# Nanobody edits against a leucine rich repeat variant

The target is a leucine rich repeat variant from a Deltaproteobacteria bacterium.

Target sequence: MQSKDNDVPKNLFQQIRDMTVAQKIEFSRRAGKEARSILLRDPSKVVQMAVIQSPKITESEILMVARNRQVEDDVLRYIVSRRDWIKNYSIKVALVNNPKTPMAVALRLIPSLAPKDLSNLVRSKAVPRALAAAAERRLKEMRR

Starting nanobody, numbered sequentially along the chain: EVQLVESGGGLVQAGGSLRLSCVASGITIGINTVAWYRQPPGNERDWVATIVYRATAYADSVKGRFTVSRDNAKNTLYLQMNSLEPEDTATYYCWDLNNRIWGQGTLVTVSS

This is the structural model for those sequences.
Amino acid sequence: MQSKDNDVPKNLFQQIRDMTVAQKIEFSRRAGKEARSILLRDPSKVVQMAVIQSPKITESEILMVARNRQVEDDVLRYIVSRRDWIKNYSIKVALVNNPKTPMAVALRLIPSLAPKDLSNLVRSKAVPRALAAAAERRLKEMRR
Amino acid sequence: EVQLVESGGGLVQAGGSLRLSCVASGITIGINTVAWYRQPPGNERDWVATIVYRATAYADSVKGRFTVSRDNAKNTLYLQMNSLEPEDTATYYCWDLNNRIWGQGTLVTVSS
Repeated sequence: MQSKDNDVPKNLFQQIRDMTVAQKIEFSRRAGKEARSILLRDPSKVVQMAVIQSPKITESEILMVARNRQVEDDVLRYIVSRRDWIKNYSIKVALVNNPKTPMAVALRLIPSLAPKDLSNLVRSKAVPRALAAAAERRLKEMRR
Repeated sequence: EVQLVESGGGLVQAGGSLRLSCVASGITIGINTVAWYRQPPGNERDWVATIVYRATAYADSVKGRFTVSRDNAKNTLYLQMNSLEPEDTATYYCWDLNNRIWGQGTLVTVSS
């Protein structure tokens, strides 16, 4: 029923914590969704980047990453570089509203946004003023 | 055909520098997870450095002395090795995780 404390199996957090960077990178390719979630918060940028490139990663996971304000900006740049991800409208909206998204990336997404989402950007306190200004200019262009 | 071909190895005195190259053909390594490993004589292959997109990581034993980089126009991975020590003597391999391929290796010998 219950064993001694030294017989308790390591939980997933403990297993990953004990891995080297190289081991985490290799593991990221076969890791399940829970393990990928832990690895995406790893302090090593290369581990985060390896997870986002995992063949098993899902669109819902990419959307969650795009909304996450604690991810490295290179992770967000990578998501934008993937046509498979960036054609998803929800991912575009998540990226432009994420303050960690590089300005150049966010600006490139503005022309493809619907008026409602542009209006939300104009009113947003979470995004840089230059991005809000670009969204306002785009809205004015579309009203004509 | 997919190939990784390392070059730039050789004999160098302790304190010296070498730059290793790994040229990829049949694949584009631009954003892939690519790495350098080394196998000292009579030992297992040890991780040295990894580059994924723009992010890098290094084994503790080489931090501050080695720099991994990539030239996408030449489809080439580099390892700049400075302040070489006899313990750095090994066959150095490049590895592409995405395609699961190794290069054939290049021997680096650091004399005292």

All structures here are computer models, and the effects on binding are predicted from them rather than measured.

## R100K

R100K is predicted to be harmless, with no real gain. The binder's Arg100, in CDR3, lies close to the like-charged target Arg29, which lysine only grazes. The swap keeps the positive charge, which may be why so little changes. The starting design remains the current lead.

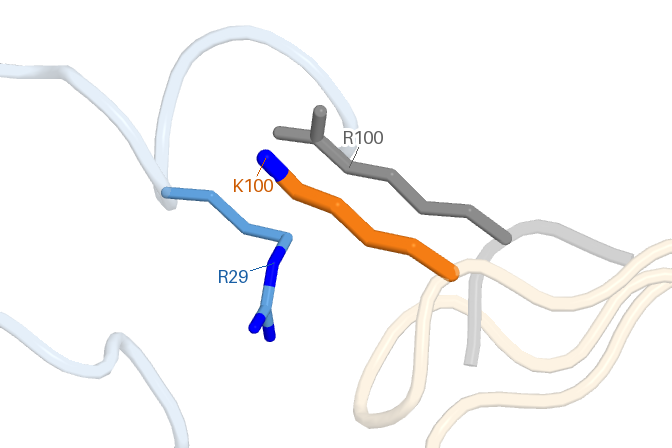
R100K beside target Arg29, with the old side chain in gray, the new one in orange and the target in blue. Only one of the repeated predictions is pictured each time, with dashes for its possible hydrogen bonds; a bond that most other predictions lack is treated as absent in the text.

## Y53V, T56S and N98I

The mutant with Y53V, T56S and N98I is predicted to bind far worse and is dropped. In the current lead, Tyr53 of CDR2 rests against target Met49, Asp74 and Arg77. The binder's Asn98 hydrogen-bonds to target Gln53, while its Thr56 only brushes target Val46.

The mutant cannot be placed reliably on the target. Valine lacks tyrosine's reach and isoleucine's side chain cannot hydrogen-bond, so either edit could be responsible.

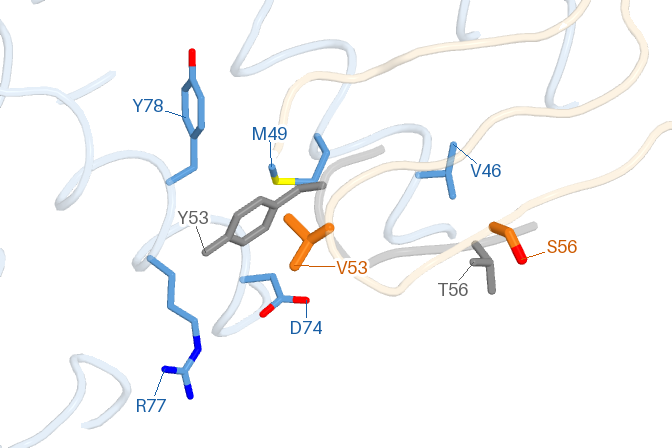
Y53V and T56S with target Val46, Met49, Asp74, Arg77 and Tyr78.

## Y53N, A55K and R100F

With Y53N, A55K and R100F, computed binding goes down steeply, and the current lead stands. No dependable bound arrangement emerges. The binder gives up the Tyr53 ring, and its Ala55, which sits against target Lys45 and Val46, becomes a long cation that might crowd the site or repel that lysine. The effect of removing the binder's charge near target Arg29 cannot be separated out.

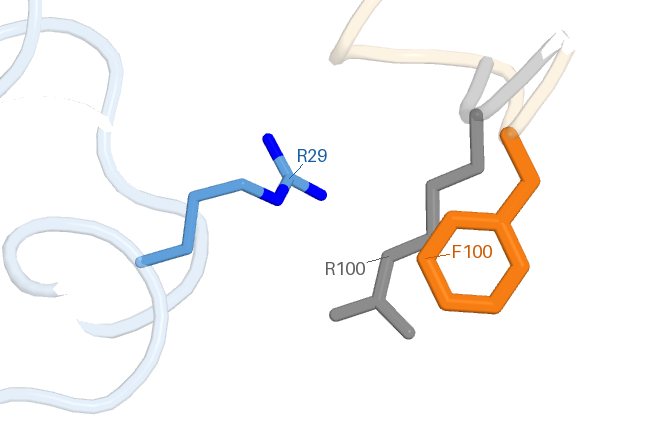
R100F near target Arg29, with the mutant overlaid on the earlier design's pose.

## Y53E, R54K and R100K

Together, Y53E, R54K and R100K are predicted to be very damaging, and none is kept. The mutant's position on the target is uncertain. Glutamate at binder position 53 would bring negative charge near target Asp74, and lysine may not reproduce the salt bridge that the binder's Arg54 makes with that aspartate. R100K is tolerated alone, so suspicion falls on the other two edits.

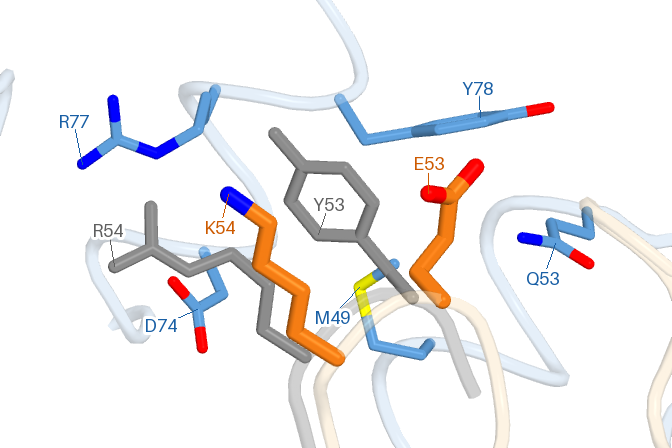
Y53E and R54K with target Met49, Gln53, Asp74, Arg77 and Tyr78.

## L97F and R100Y

The pair L97F and R100Y is predicted to improve binding, and this mutant becomes the current lead. In CDR3, the binder's Leu97 touches target Ile25 and Arg29. Phe97 keeps both, extends to target Ala50, Gln53 and Ser54, and adds a backbone hydrogen bond with Arg29. The binder's Tyr100 lies against that arginine without a competing charge and hydrogen-bonds to target Glu26.

Elsewhere on the binder, Thr33 gains a backbone hydrogen bond with target Gln53 and Trp95 meets target Ile25, while Arg54 loses its packing against target Asp74. Broader coverage of the target's helices plausibly explains the gain, though neither edit can be credited alone.

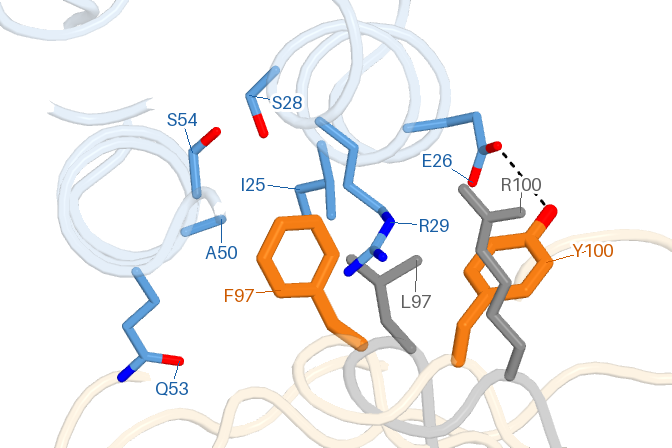
L97F and R100Y among target Ile25, Glu26, Arg29, Ala50, Gln53 and Ser54.

## Y53M

Y53M is predicted to be helpful and is carried forward. Like the tyrosine it replaces, the binder's Met53 contacts target Met49 and Arg77, but it trades target Asp74 for Tyr78. Next door, the binder's Arg54 gains a salt bridge with target Asp73. A long, flexible, nonpolar side chain may fill this site while letting its neighbour reach the acidic patch.

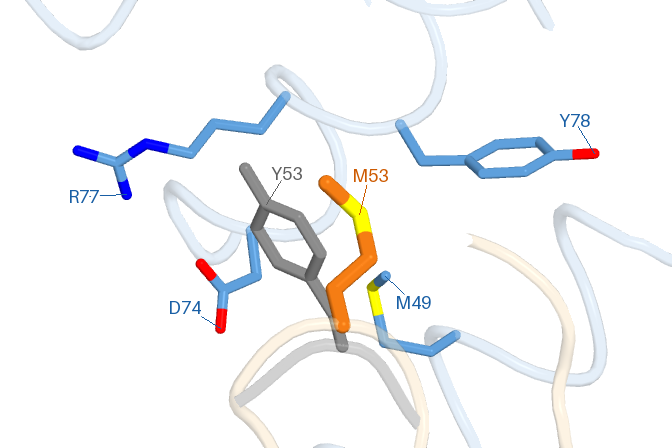
Y53M with target Met49, Asp74, Arg77 and Tyr78.

## T33I, T50Y and Y100R

With T33I, T50Y and Y100R, computed binding goes up, and all three enter the current lead. In CDR1, the binder's Thr33 hydrogen-bonds to target Gln53, whereas Ile33 packs against that residue and target Ala50. In CDR2, Thr50 touches only target Ile25, while the larger Tyr50 spans target Ala22, Ile25 and Val46. The binder's restored Arg100 forms a salt bridge with target Glu26, despite lying against target Arg29.

The binder's Arg54 also gains a backbone hydrogen bond with target Asp74, and its Phe97 reaches target Glu26 but loses the hydrogen bond with Arg29. Binder Ile31 and Trp95 come away from target Tyr78 and Ile25, respectively. Fuller burial of nonpolar surface may outweigh these losses.

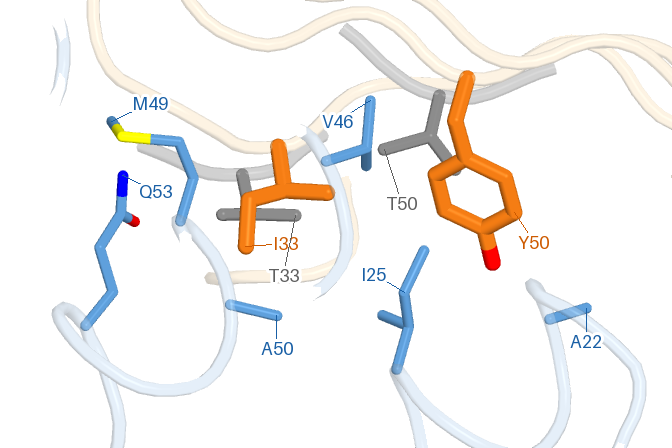
T33I and T50Y with target Ala22, Ile25, Val46, Met49, Ala50 and Gln53.

## I33T and Y50T

The reversions I33T and Y50T are predicted to impair binding severely, so the current lead keeps Ile33 and Tyr50. The binder's Thr33 hydrogen-bonds to target Gln53 and touches Ile25 but leaves Ala50, and its Thr50 keeps target Ile25 and Val46 but loses Ala22. Binder Arg54 loses its backbone hydrogen bond with target Asp74, and binder Phe97 exchanges packing against target Arg29 for a backbone hydrogen bond.

Because the binder retains Arg100, this mutant shows that the larger side chains matter as a pair, without revealing each one's share.

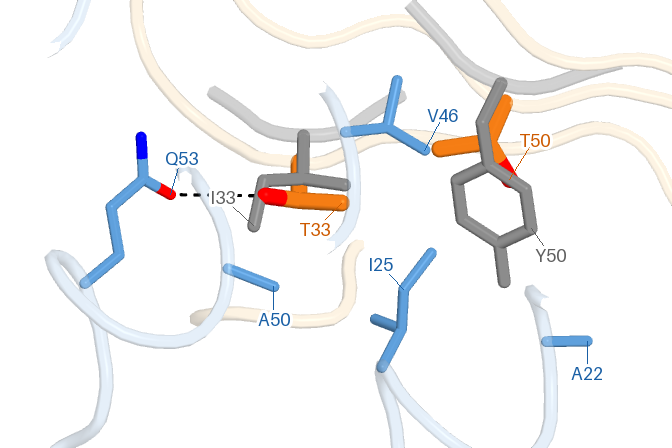
I33T and Y50T with target Ala22, Ile25, Val46, Ala50 and Gln53.

## R54L and A57G

R54L with A57G is predicted to be very harmful and is set aside. The modelled complex is too uncertain to read, but leucine cannot replace the salt bridges from the binder's Arg54 to target Asp73 and Asp74. Glycine also removes the methyl group with which the binder's Ala57 meets target Val46, and it may loosen CDR2.

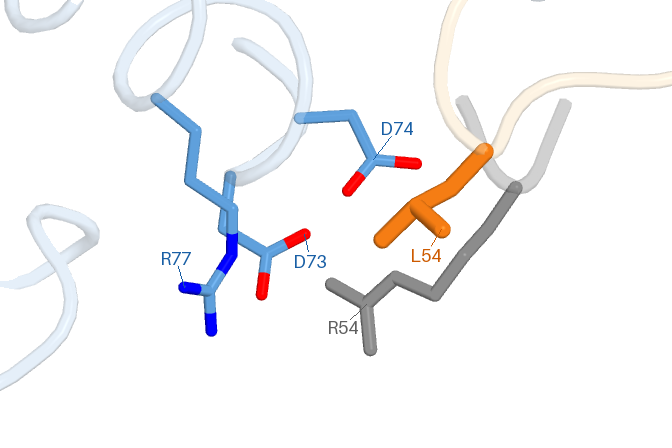
R54L with target Asp73, Asp74 and Arg77.

## I33A, V52F and N98Q

The mutant combining I33A, V52F and N98Q is predicted to bind much worse and is not kept. It has no convincing fit to the target. Alanine at binder position 33 probably falls short of target Ala50 and Gln53, while phenylalanine may be too big where the binder's Val52 meets target Val46 and Met49. The longer amide at binder position 98 could also misplace the hydrogen bond to Gln53.

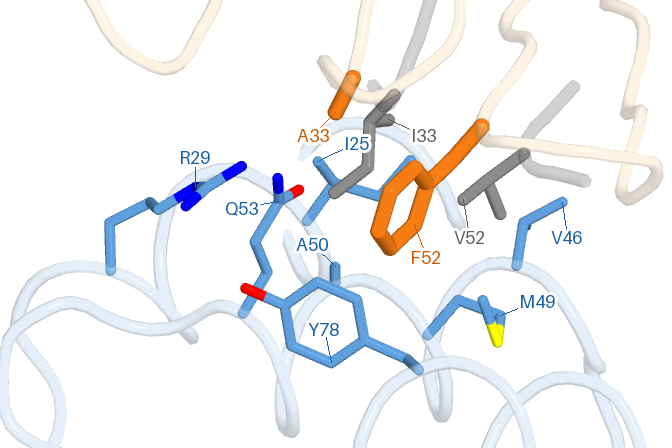
V52F and I33A with target residues including Val46, Met49, Ala50 and Gln53.

## T56A

T56A is predicted to be tolerated but brings no advantage, leaving the current lead unchanged. Both threonine and alanine at this CDR2 position only skim target Val46, so the hydroxyl appears to contribute little.

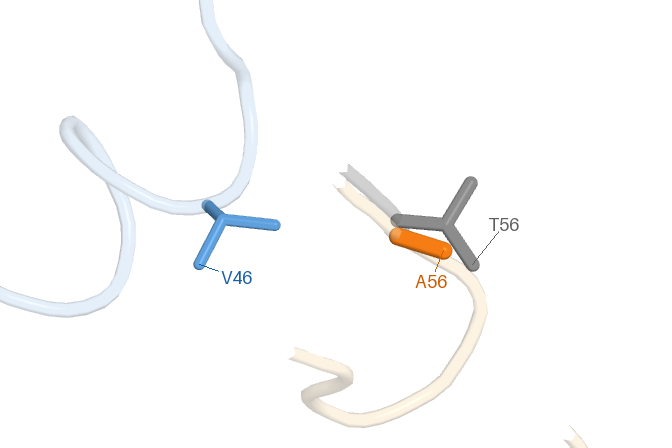
T56A beside target Val46.

## I33Q and A55P

I33Q and A55P together are predicted to be highly damaging and are discarded. With no trustworthy model of the complex, only the old contacts offer clues. Glutamine puts a polar group where the binder's Ile33 covers target Ala50 and Gln53. Proline restricts the backbone and may distort CDR2 where the binder's Ala55 meets target Lys45 and Val46.

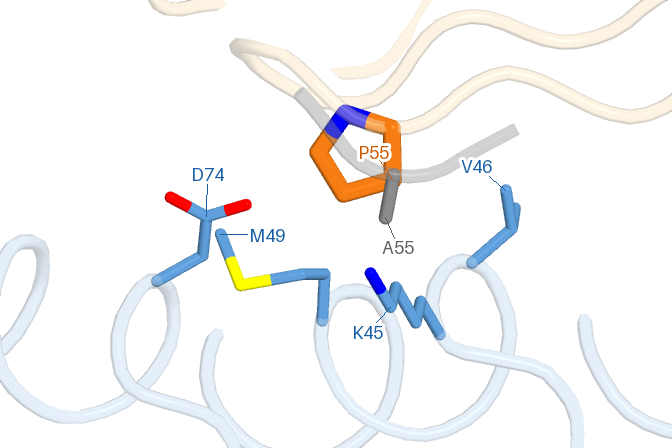
A55P with target Lys45, Val46, Met49 and Asp74.

## I31N and V52S

After I31N and V52S, computed binding goes down sharply, and neither edit is retained. How this mutant would sit on the target is unclear. The binder's Ile31 makes a backbone hydrogen bond with target Gln53, which asparagine could in principle keep. Serine in place of the binder's Val52 would remove nonpolar contact with target Val46 and Met49, a plausible cause that this pair does not isolate.

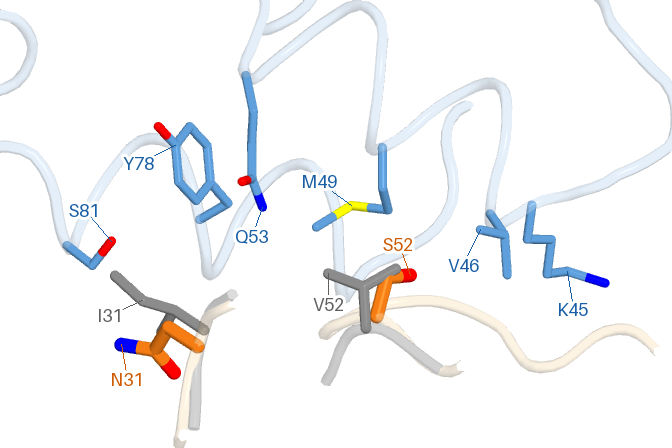
V52S and I31N overlaid on the earlier design's pose, with target Lys45, Val46, Met49, Gln53, Tyr78 and Ser81.

## T56I and N98H

The combination of T56I and N98H is predicted to be harmless but no better, so the current lead stays. The binder's Ile56 remains at the fringe of target Val46. Its His98 preserves asparagine's hydrogen bond to target Gln53 and adds packing there, which suggests that another polar side chain can fill this role.

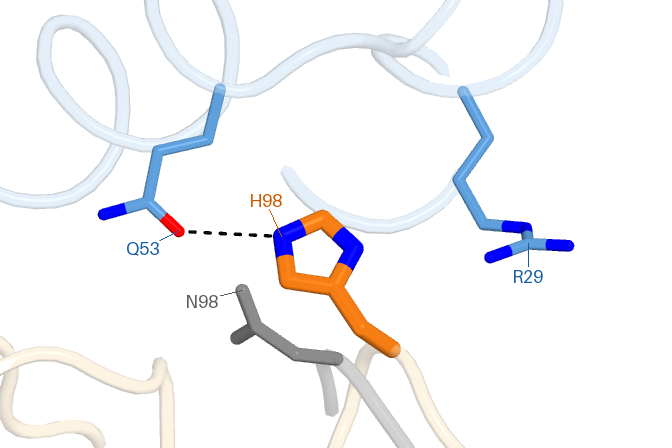
N98H with target Arg29 and Gln53.

## R100F

R100F is predicted to impair binding and is not adopted. The binder's Phe100 still lies against target Arg29, but the salt bridge to target Glu26 disappears, as does binder Phe97's contact with that glutamate. In this design, the bridge seems to be worth more than relief from the like charge.

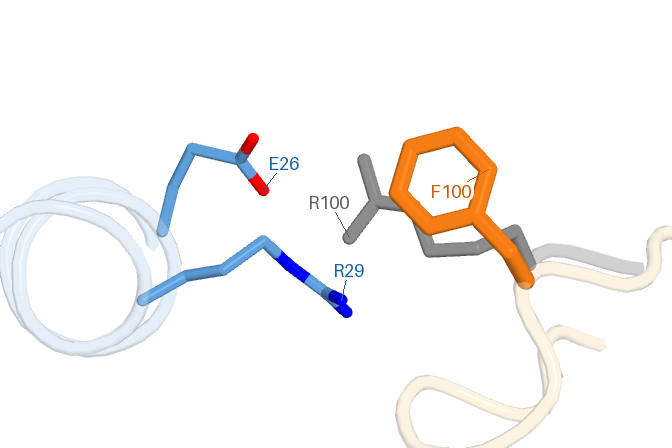
R100F with target Glu26 and Arg29.

## I31H, V52W and R100W

The mutant carrying I31H, V52W and R100W is predicted to bind far worse and is rejected. The nanobody is modelled in a different position, where its His31 has no stable partner in place of target Gln53. Binder residue 52 moves from target Val46 and Met49 to Val8 and Lys10. Binder residue 100 leaves target Glu26 and Arg29 for Leu40, Arg41, Met64, Val65 and Asn68, with a backbone hydrogen bond to the last. The bulky tryptophans may not fit the original site.

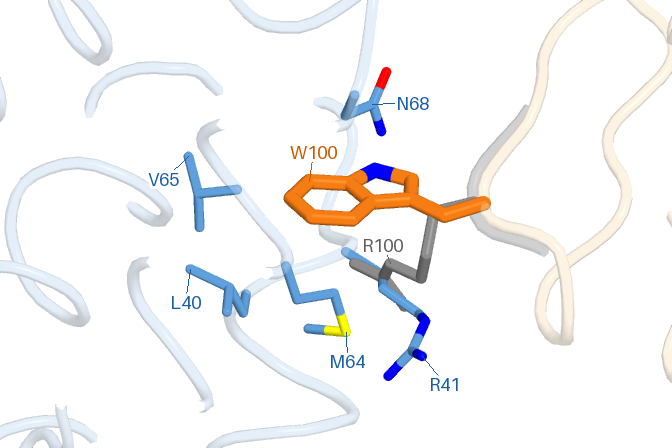
R100W with target Leu40, Arg41, Met64, Val65 and Asn68, with the old binder overlaid on the new pose.

## The design with T33I, T50Y, Y53M and L97F

The best design overall differs from the start by T33I, T50Y, Y53M and L97F. It is predicted to bind far better, and its interface is modelled with confidence.

Final sequence: EVQLVESGGGLVQAGGSLRLSCVASGITIGINIVAWYRQPPGNERDWVAYIVMRATAYADSVKGRFTVSRDNAKNTLYLQMNSLEPEDTATYYCWDFNNRIWGQGTLVTVSS

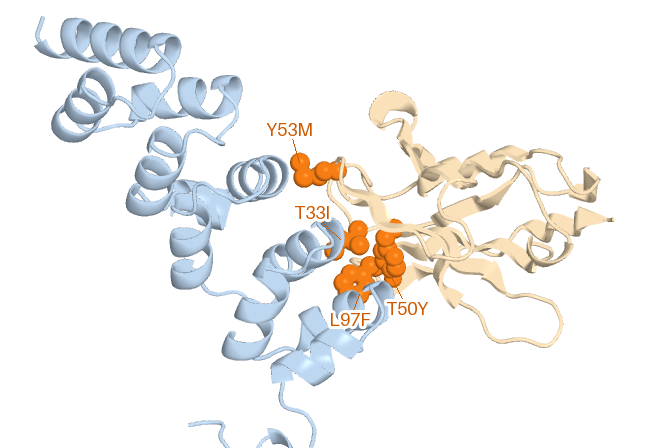
The whole final complex, with the target in pale blue, the binder in pale orange and side chains that differ from the start as orange spheres.

## What this target wants from a binder

The predictions favor broad nonpolar coverage of the target's helical face around Ala22, Ile25, Val46, Met49 and Ala50. On the binder, that means Ile33 paired with Tyr50, an aromatic Phe97 and a flexible Met53, alongside the compact Val52, Ala55 and Ala57. Framework Trp47 covers target Val21 and Ala22.

They also favor polar anchors: binder Arg54 against target Asp73 and Asp74, binder Arg100 against target Glu26, and asparagine or histidine at binder position 98 for target Gln53. Binder position 56 is permissive.

The predictions argue against shrinking binder positions 33 and 50 together, or trading the salt bridge at 100 for phenylalanine. More tentatively, since these edits come only in combinations, they disfavor bulky or polar residues at 52, short or acidic ones at 53, loss of arginine at 54, and lysine or proline at 55.